Scientist: The target is a putative pre-16S rRNA nuclease from Isosphaeraceae.

Target sequence: MNRILGLDFGLRRVGVAVSDPDRRIASPVEVYERRADRADSGYFRAMVEEYRVDRIVIGLPLLGHGDEGPSARLARAWGAWLSSQTGVPVWFVDERYTTVEAEELLRSGGLKASRRRSLRDMVAAQLLLQAYLDAGCPEADPPASPLDDPGQASEEGDVS

Starting minibinder sequence: SSPYGFTEEQLENFIKRIIYNGRKITKKDSNPRDIIALLVISTSIFLKTYAGEINEEVAFEIVKYLLKELGVNAPEELIREVLKLPLPKKRQ

Colleague: All structures and outcomes here are computed rather than measured, with each effect judged by comparing how predicted interfaces score.

Scientist: What does N21->Y do in the binder's first helix?

Colleague: N21 rests against target V29 and Y51 and hydrogen-bonds to Y51. The variant scores below the starting design and is set aside. The tyrosine reaches more of the target, adding V18, S27 and P28, but the bond to Y51 disappears, as does one from binder R33 to the backbone of target G109. The wider contact probably fails to repay those polar losses.

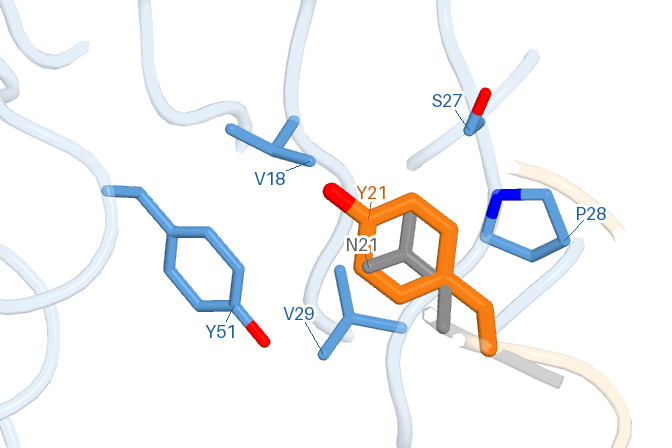
N21->Y, with the old side chain in gray, the new one in orange, and target V18, S27, P28, V29 and Y51 in blue. In every panel, a dashed line is a polar contact in that particular model; the text counts only contacts that most of the models share.

Scientist: And D29->Y, in the loop after that helix?

Colleague: D29 only grazes target L119. This variant is expected to be a stronger binder and becomes the best design so far. The tyrosine lies against target S118, L119 and M122 and hydrogen-bonds to the backbone of S118. An aromatic ring plausibly suits this largely nonpolar stretch of helix better than a short, charged side chain does.

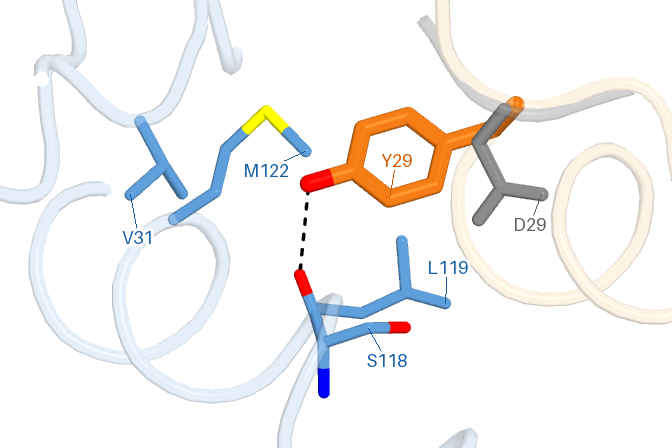
D29->Y beside target V31, S118, L119 and M122.

Scientist: What about P88->V, near the binder's C-terminus?

Colleague: This loop proline touches target L105. The variant scores about level with the best design so far, so proline stays. Valine makes no lasting contact, while neighboring binder L87 takes over against target L105, which may make up the difference.

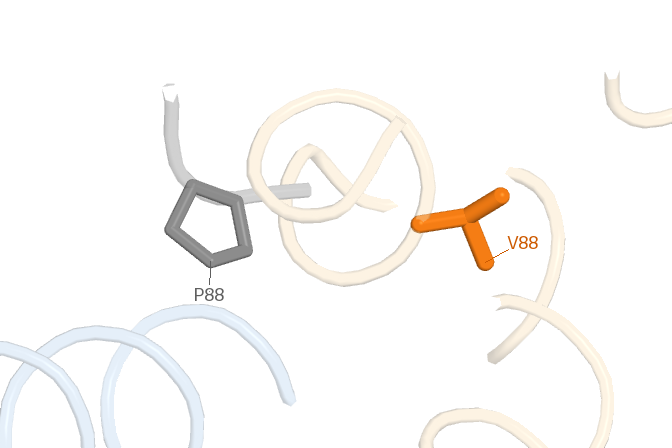
P88->V, with the old binder overlaid on the new pose and no target residue near enough to draw.

Scientist: How does Y20->F fare in the first helix?

Colleague: Y20 sits against target E50 and Y51 and hydrogen-bonds to E50. The variant is inferior by the score, and tyrosine is kept. Phenylalanine touches the same two residues but lacks the hydroxyl needed for the bond, which suggests that this polar link matters beyond the packing of the ring.

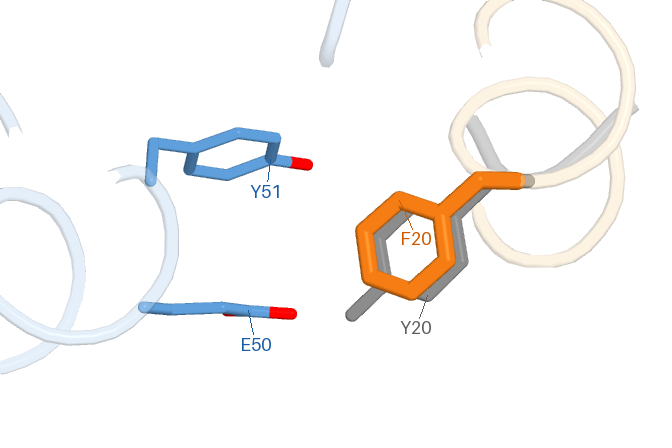
Y20->F with target E50 and Y51.

Scientist: What happens with L85->M, in the binder's fourth helix?

Colleague: L85 contacts target S108 and G109. The variant scores above the best design so far and replaces it. Methionine meets the same two residues, and elsewhere binder R33 gains contact with target G110. A flexible side chain might let this region settle differently, but the contacts at position 85 do not explain the gain.

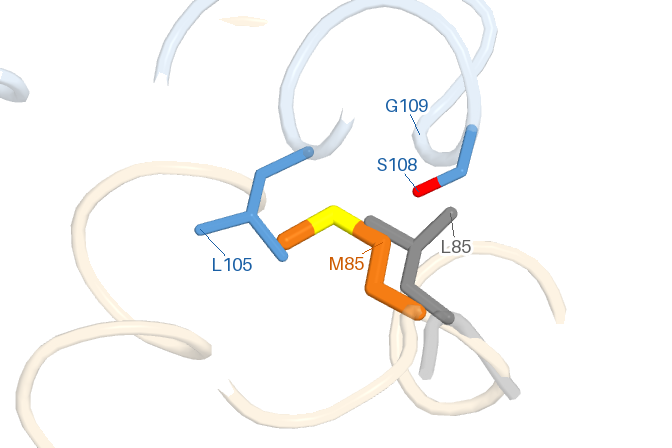
L85->M near target L105, S108 and G109.

Scientist: And K24->R, back in the first helix?

Colleague: K24 forms a salt bridge with target E50 and a hydrogen bond with target Y51. By the model, the variant is about equally likely to bind, so lysine remains. Arginine preserves both links, touches target V29 and E30, and adds a salt bridge to E30. Surface salt bridges compete with water and restrict flexible side chains, which may be why the extra one brings no clear benefit.

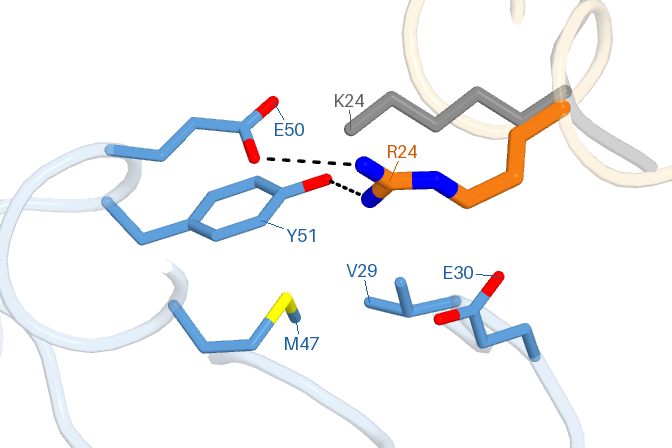
K24->R among target V29, E30, M47, E50 and Y51.

Scientist: What does I41->T do in the binder's second helix?

Colleague: I41 nestles against target L105 and V123. The variant is expected to be a much weaker binder and is dropped. Threonine only brushes target L105 and Q126, and binder D34 loses contact with target L111. A smaller, more polar side chain probably leaves this hydrophobic patch poorly covered.

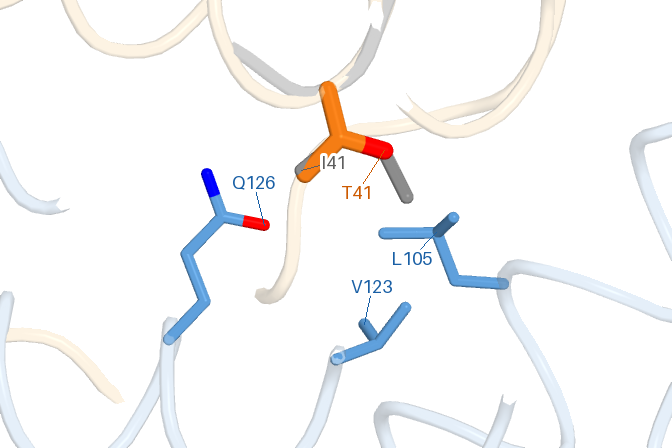
I41->T facing target L105, V123 and Q126.

Scientist: How about L38->W, a turn earlier in that helix?

Colleague: In the best design so far, L38 leans on target M122. The variant scores below that design, so leucine stays. Tryptophan retains M122 and reaches target P28, but its neighbors rearrange: binder R17 trades target D20 for Y51, binder N21 gains target P28, and binder Y29 loses target M122. The bulky ring seems to disturb the surrounding fit.

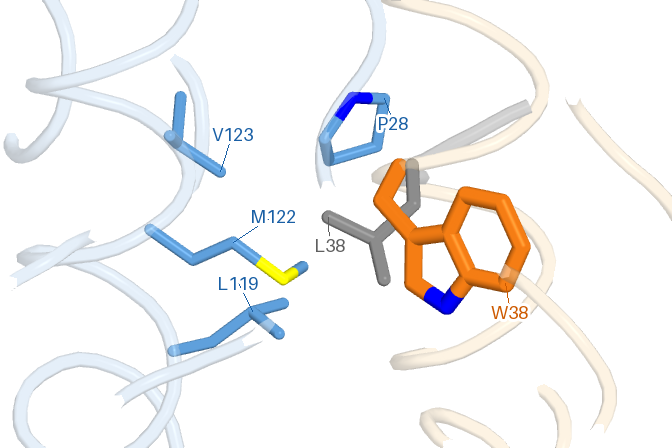
L38->W with target P28, L119, M122 and V123.

Scientist: What comes of P88->Q in the binder's tail?

Colleague: The proline now touches target L105 and L127. The score is essentially unchanged, and the change is not kept. Glutamine finds no stable partner, while binder D34 loses target L111 and binder M85 loses target S108. As with valine, giving up the proline's contacts appears to cost little.

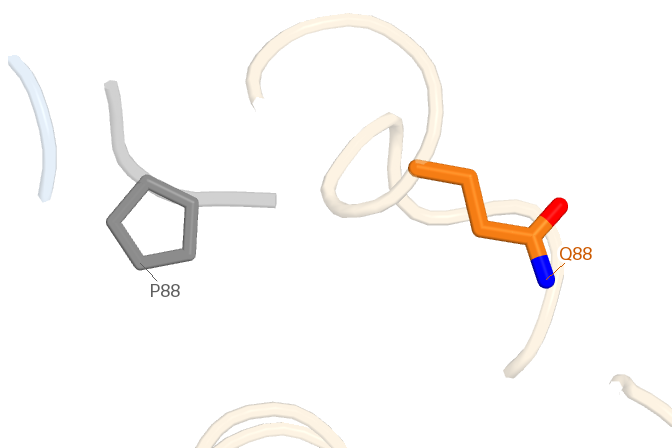
P88->Q, with the old binder superimposed on the new pose and no target residue within drawing range.

Scientist: And R33->N, early in the second helix?

Colleague: R33 hydrogen-bonds to the backbone of target G109 and lies along G110 and L111, though it is also near the positive charge of target R115. The variant is far less likely to bind, by the model, so arginine stays. Asparagine scarcely reaches target L111, and binder D34 loses that residue too. Arginine's long reach to this target loop probably outweighs any repulsion from R115.

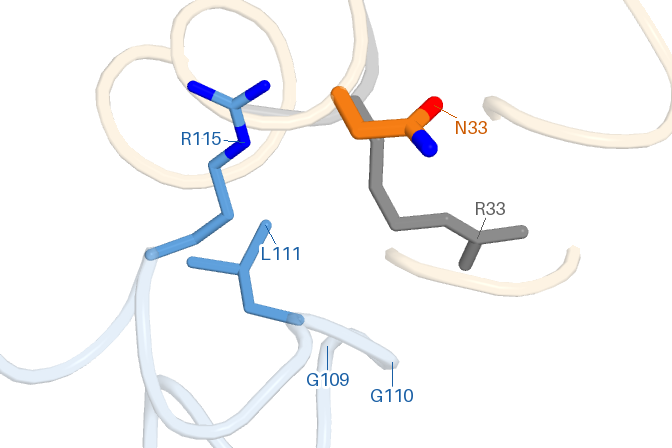
R33->N beside target G109, G110, L111 and R115.

Scientist: What is the effect of F14->L in the first helix?

Colleague: F14 presses against target I25. The variant scores far below the best design so far and is discarded. The model cannot place this binder with confidence, so there are no reliable new contacts to describe. The ring may be needed to seat the helix against the target or to support the binder's own fold, but either explanation is a guess.

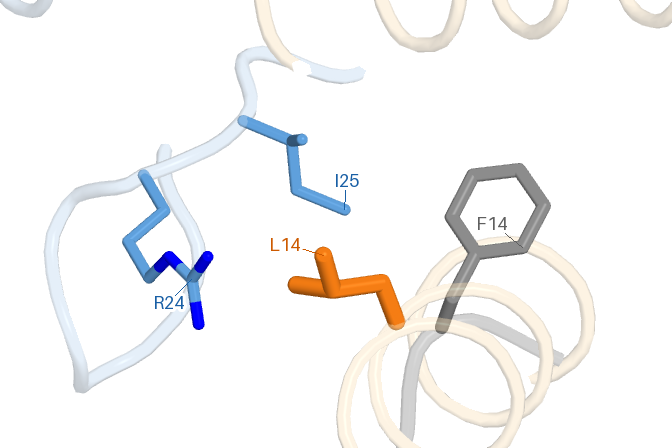
F14->L with target R24 and I25.

Scientist: What if R17->F, A37->V and P86->L are made together?

Colleague: R17, in the binder's first helix, touches target D20 and sits near the similarly charged target R3. A37, in the second, grazes target L106 and L111, and P86, in the fourth, grazes target L105 and S108. The combination is superior by the score, and all three changes are carried forward.

Binder F17 spreads over target V18, S19, D20, I25 and S27. Binder V37 meets target G109 and L111, and binder L86 meets target L105, S108 and G109. Elsewhere, binder N21 gains a hydrogen bond to target S27, while binder I41 and P88 lose target V123 and L105, respectively. Fuller nonpolar packing and relief of charge repulsion could both help, but no single change can be given the credit.

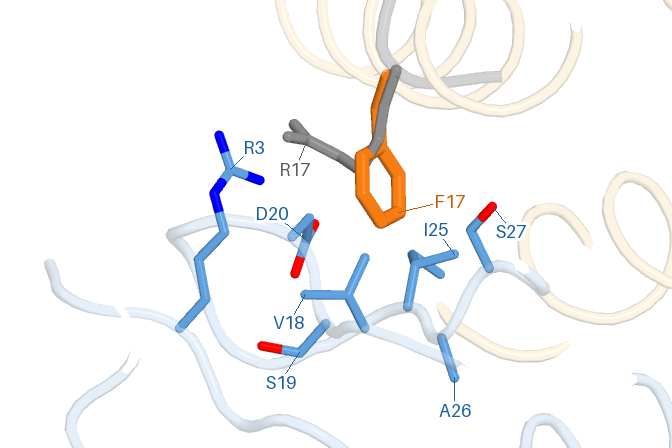
R17->F among target R3, V18, S19, D20, I25, A26 and S27.

Scientist: How do F17->M, N31->D and P88->K fare as a set?

Colleague: Binder F17 covers the patch just described. In the binder's loops, N31 touches target R115, and P88 now has no lasting contact. The variant is expected to bind about as strongly as the best design so far, and is not adopted.

Methionine keeps target D20, I25 and S27, while neither new loop residue holds a contact. Binder I41 regains target V123, binder Y29 loses target M122, and binder D34 loses its packing against target L111 and R115. Methionine may be an adequate nonpolar substitute, although opposing effects could be cancelling.

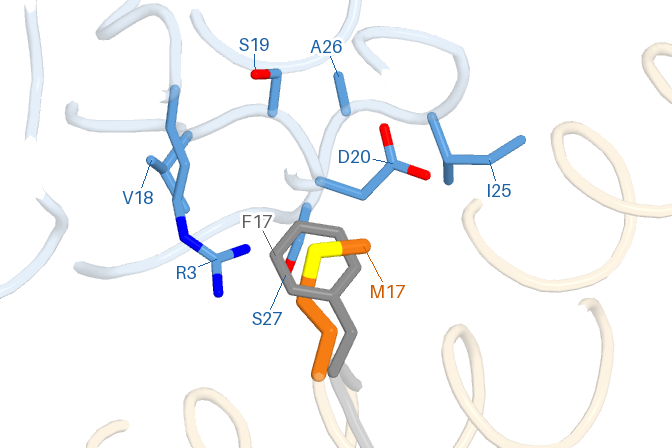
F17->M with target R3, V18, S19, D20, I25, A26 and S27.

Scientist: And T49->V, toward the end of the second helix?

Colleague: T49 rests on target R24 and I25, with a hydrogen bond from its own backbone to R24. The two designs score about alike, so threonine stays. Valine has a similar branched shape and preserves all of these interactions, which suggests that the threonine hydroxyl contributes little here.

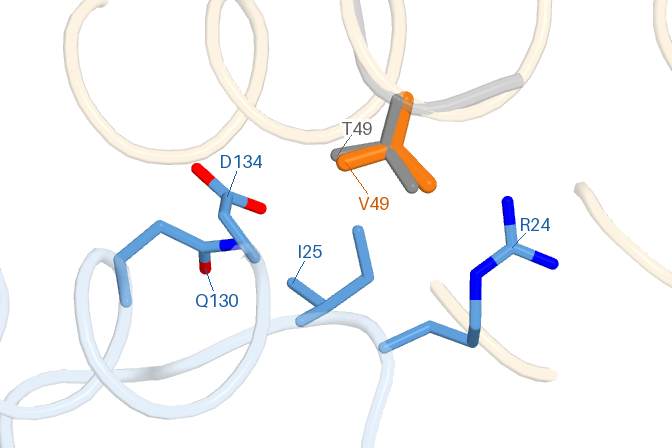
T49->V near target R24, I25, Q130 and D134.

Scientist: What about combining N21->I, Y29->E and D34->I?

Colleague: Binder N21 hydrogen-bonds to target S27 and Y51. Binder Y29 bonds to the backbone of target S118 and covers L119 and M122. D34, in the binder's second helix, touches target L111, R115 and L119 and forms a salt bridge with R115. The variant is less likely to bind, by the model, and is set aside.

Binder I21 touches target V29 and Y51 without hydrogen bonds. Binder I34 keeps the packing but not the salt bridge, and binder E29 pairs with target R115 in place of the tyrosine's contacts. Binder I25 also loses target P28, V29 and M122, although binder F17 gains target R3 and binder K28 pairs with target E30. The lost bonds and packing probably outweigh these gains, but the blame cannot be assigned to one change.

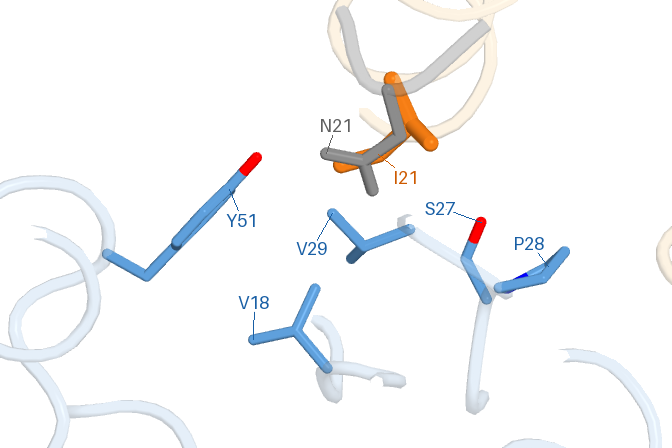
N21->I beside target V18, S27, P28, V29 and Y51.

Scientist: What happens with Y29->S, N31->Y and M85->R together?

Colleague: Binder Y29 lies on target S118, L119 and M122, binder N31 on target R115, and binder M85 on target S108 and G109. The variant is comparable by the score, so the best design so far stands.

Serine only skims target R115, the new tyrosine rests against it, and arginine keeps the methionine's contacts while adding a hydrogen bond to the backbone of target S108. Binder K28 gains a salt bridge with target E30, and binder D34 loses target L111. The gains may offset the removal of Y29, or that ring may matter less in this setting.

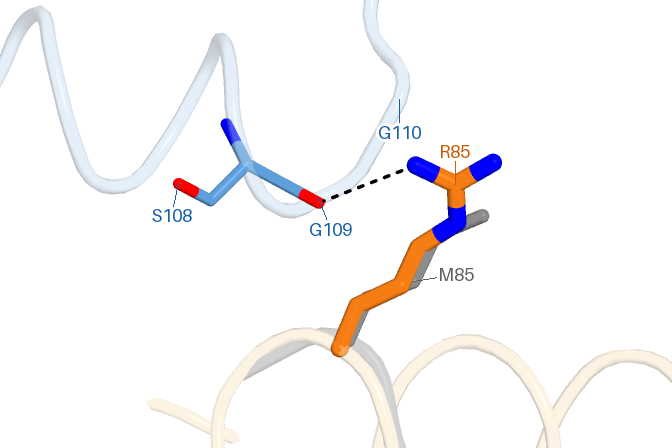
M85->R with target S108, G109 and G110.

Scientist: And M85->G on its own?

Colleague: The methionine sits against target S108 and G109. The variant scores about the same, and methionine is retained. Glycine makes only glancing contact with target S108. Binder I41 regains target V123, while packing is lost between binder Y20 and target E50, and between binder D34 and target L111 and R115. Although methionine scores above leucine in the earlier design, its side chain seems dispensable here, perhaps because binder L86 now covers the same target residues.

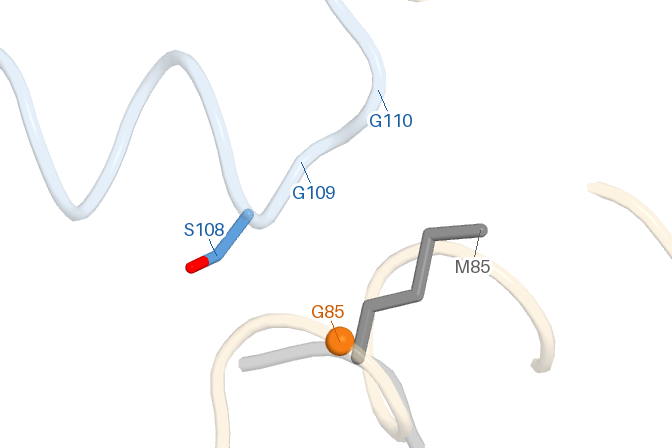
M85->G beside target S108, G109 and G110.

Scientist: Which design is the best overall?

Colleague: It is the one carrying R17->F, D29->Y, A37->V, L85->M and P86->L. It scores far above the starting design, and its interface is predicted with confidence.

Its sequence is: SSPYGFTEEQLENFIKFIIYNGRKITKKYSNPRDIIVLLVISTSIFLKTYAGEINEEVAFEIVKYLLKELGVNAPEELIREVLKMLLPKKRQ

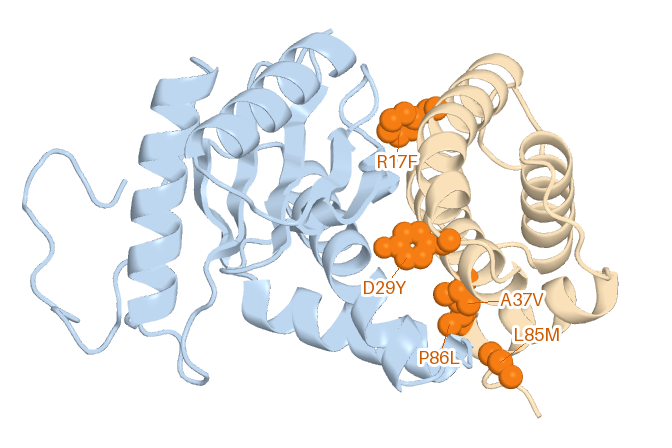
The whole final complex, with the target in pale blue, the binder in pale orange and the side chains that differ from the start as orange spheres.

Scientist: So what does this target want from a binder?

Colleague: The predictions favor nonpolar cover over two regions. Around target I25 and the neighboring strand residues, they favor phenylalanine at binder position 14 and a nonpolar side chain at 17. Along the target surface from L105 to V123, they favor isoleucine at binder position 41, leucine at 38 and tyrosine over aspartate at 29. Binder V37 and L86 fit this pattern, though they, like position 17, are only assessed in combinations.

The predictions also favor particular hydrogen bonds: binder R33 to the backbone of target G109, binder Y20 to target E50, and binder N21 to target S27 and Y51. Binder positions 24 and 49 accept conservative substitutes, while 88 and, in the final setting, 85 appear more permissive.

The changes to avoid most, by the model, are those that shrink binder F14, R33 or I41. Removing the polar group at 20, placing a nonpolar or bulky side chain at 21, or crowding 38 also looks unfavorable. Touching more of the target is not enough by itself, and the predictions favor added packing that preserves the hydrogen bonds and fit already present.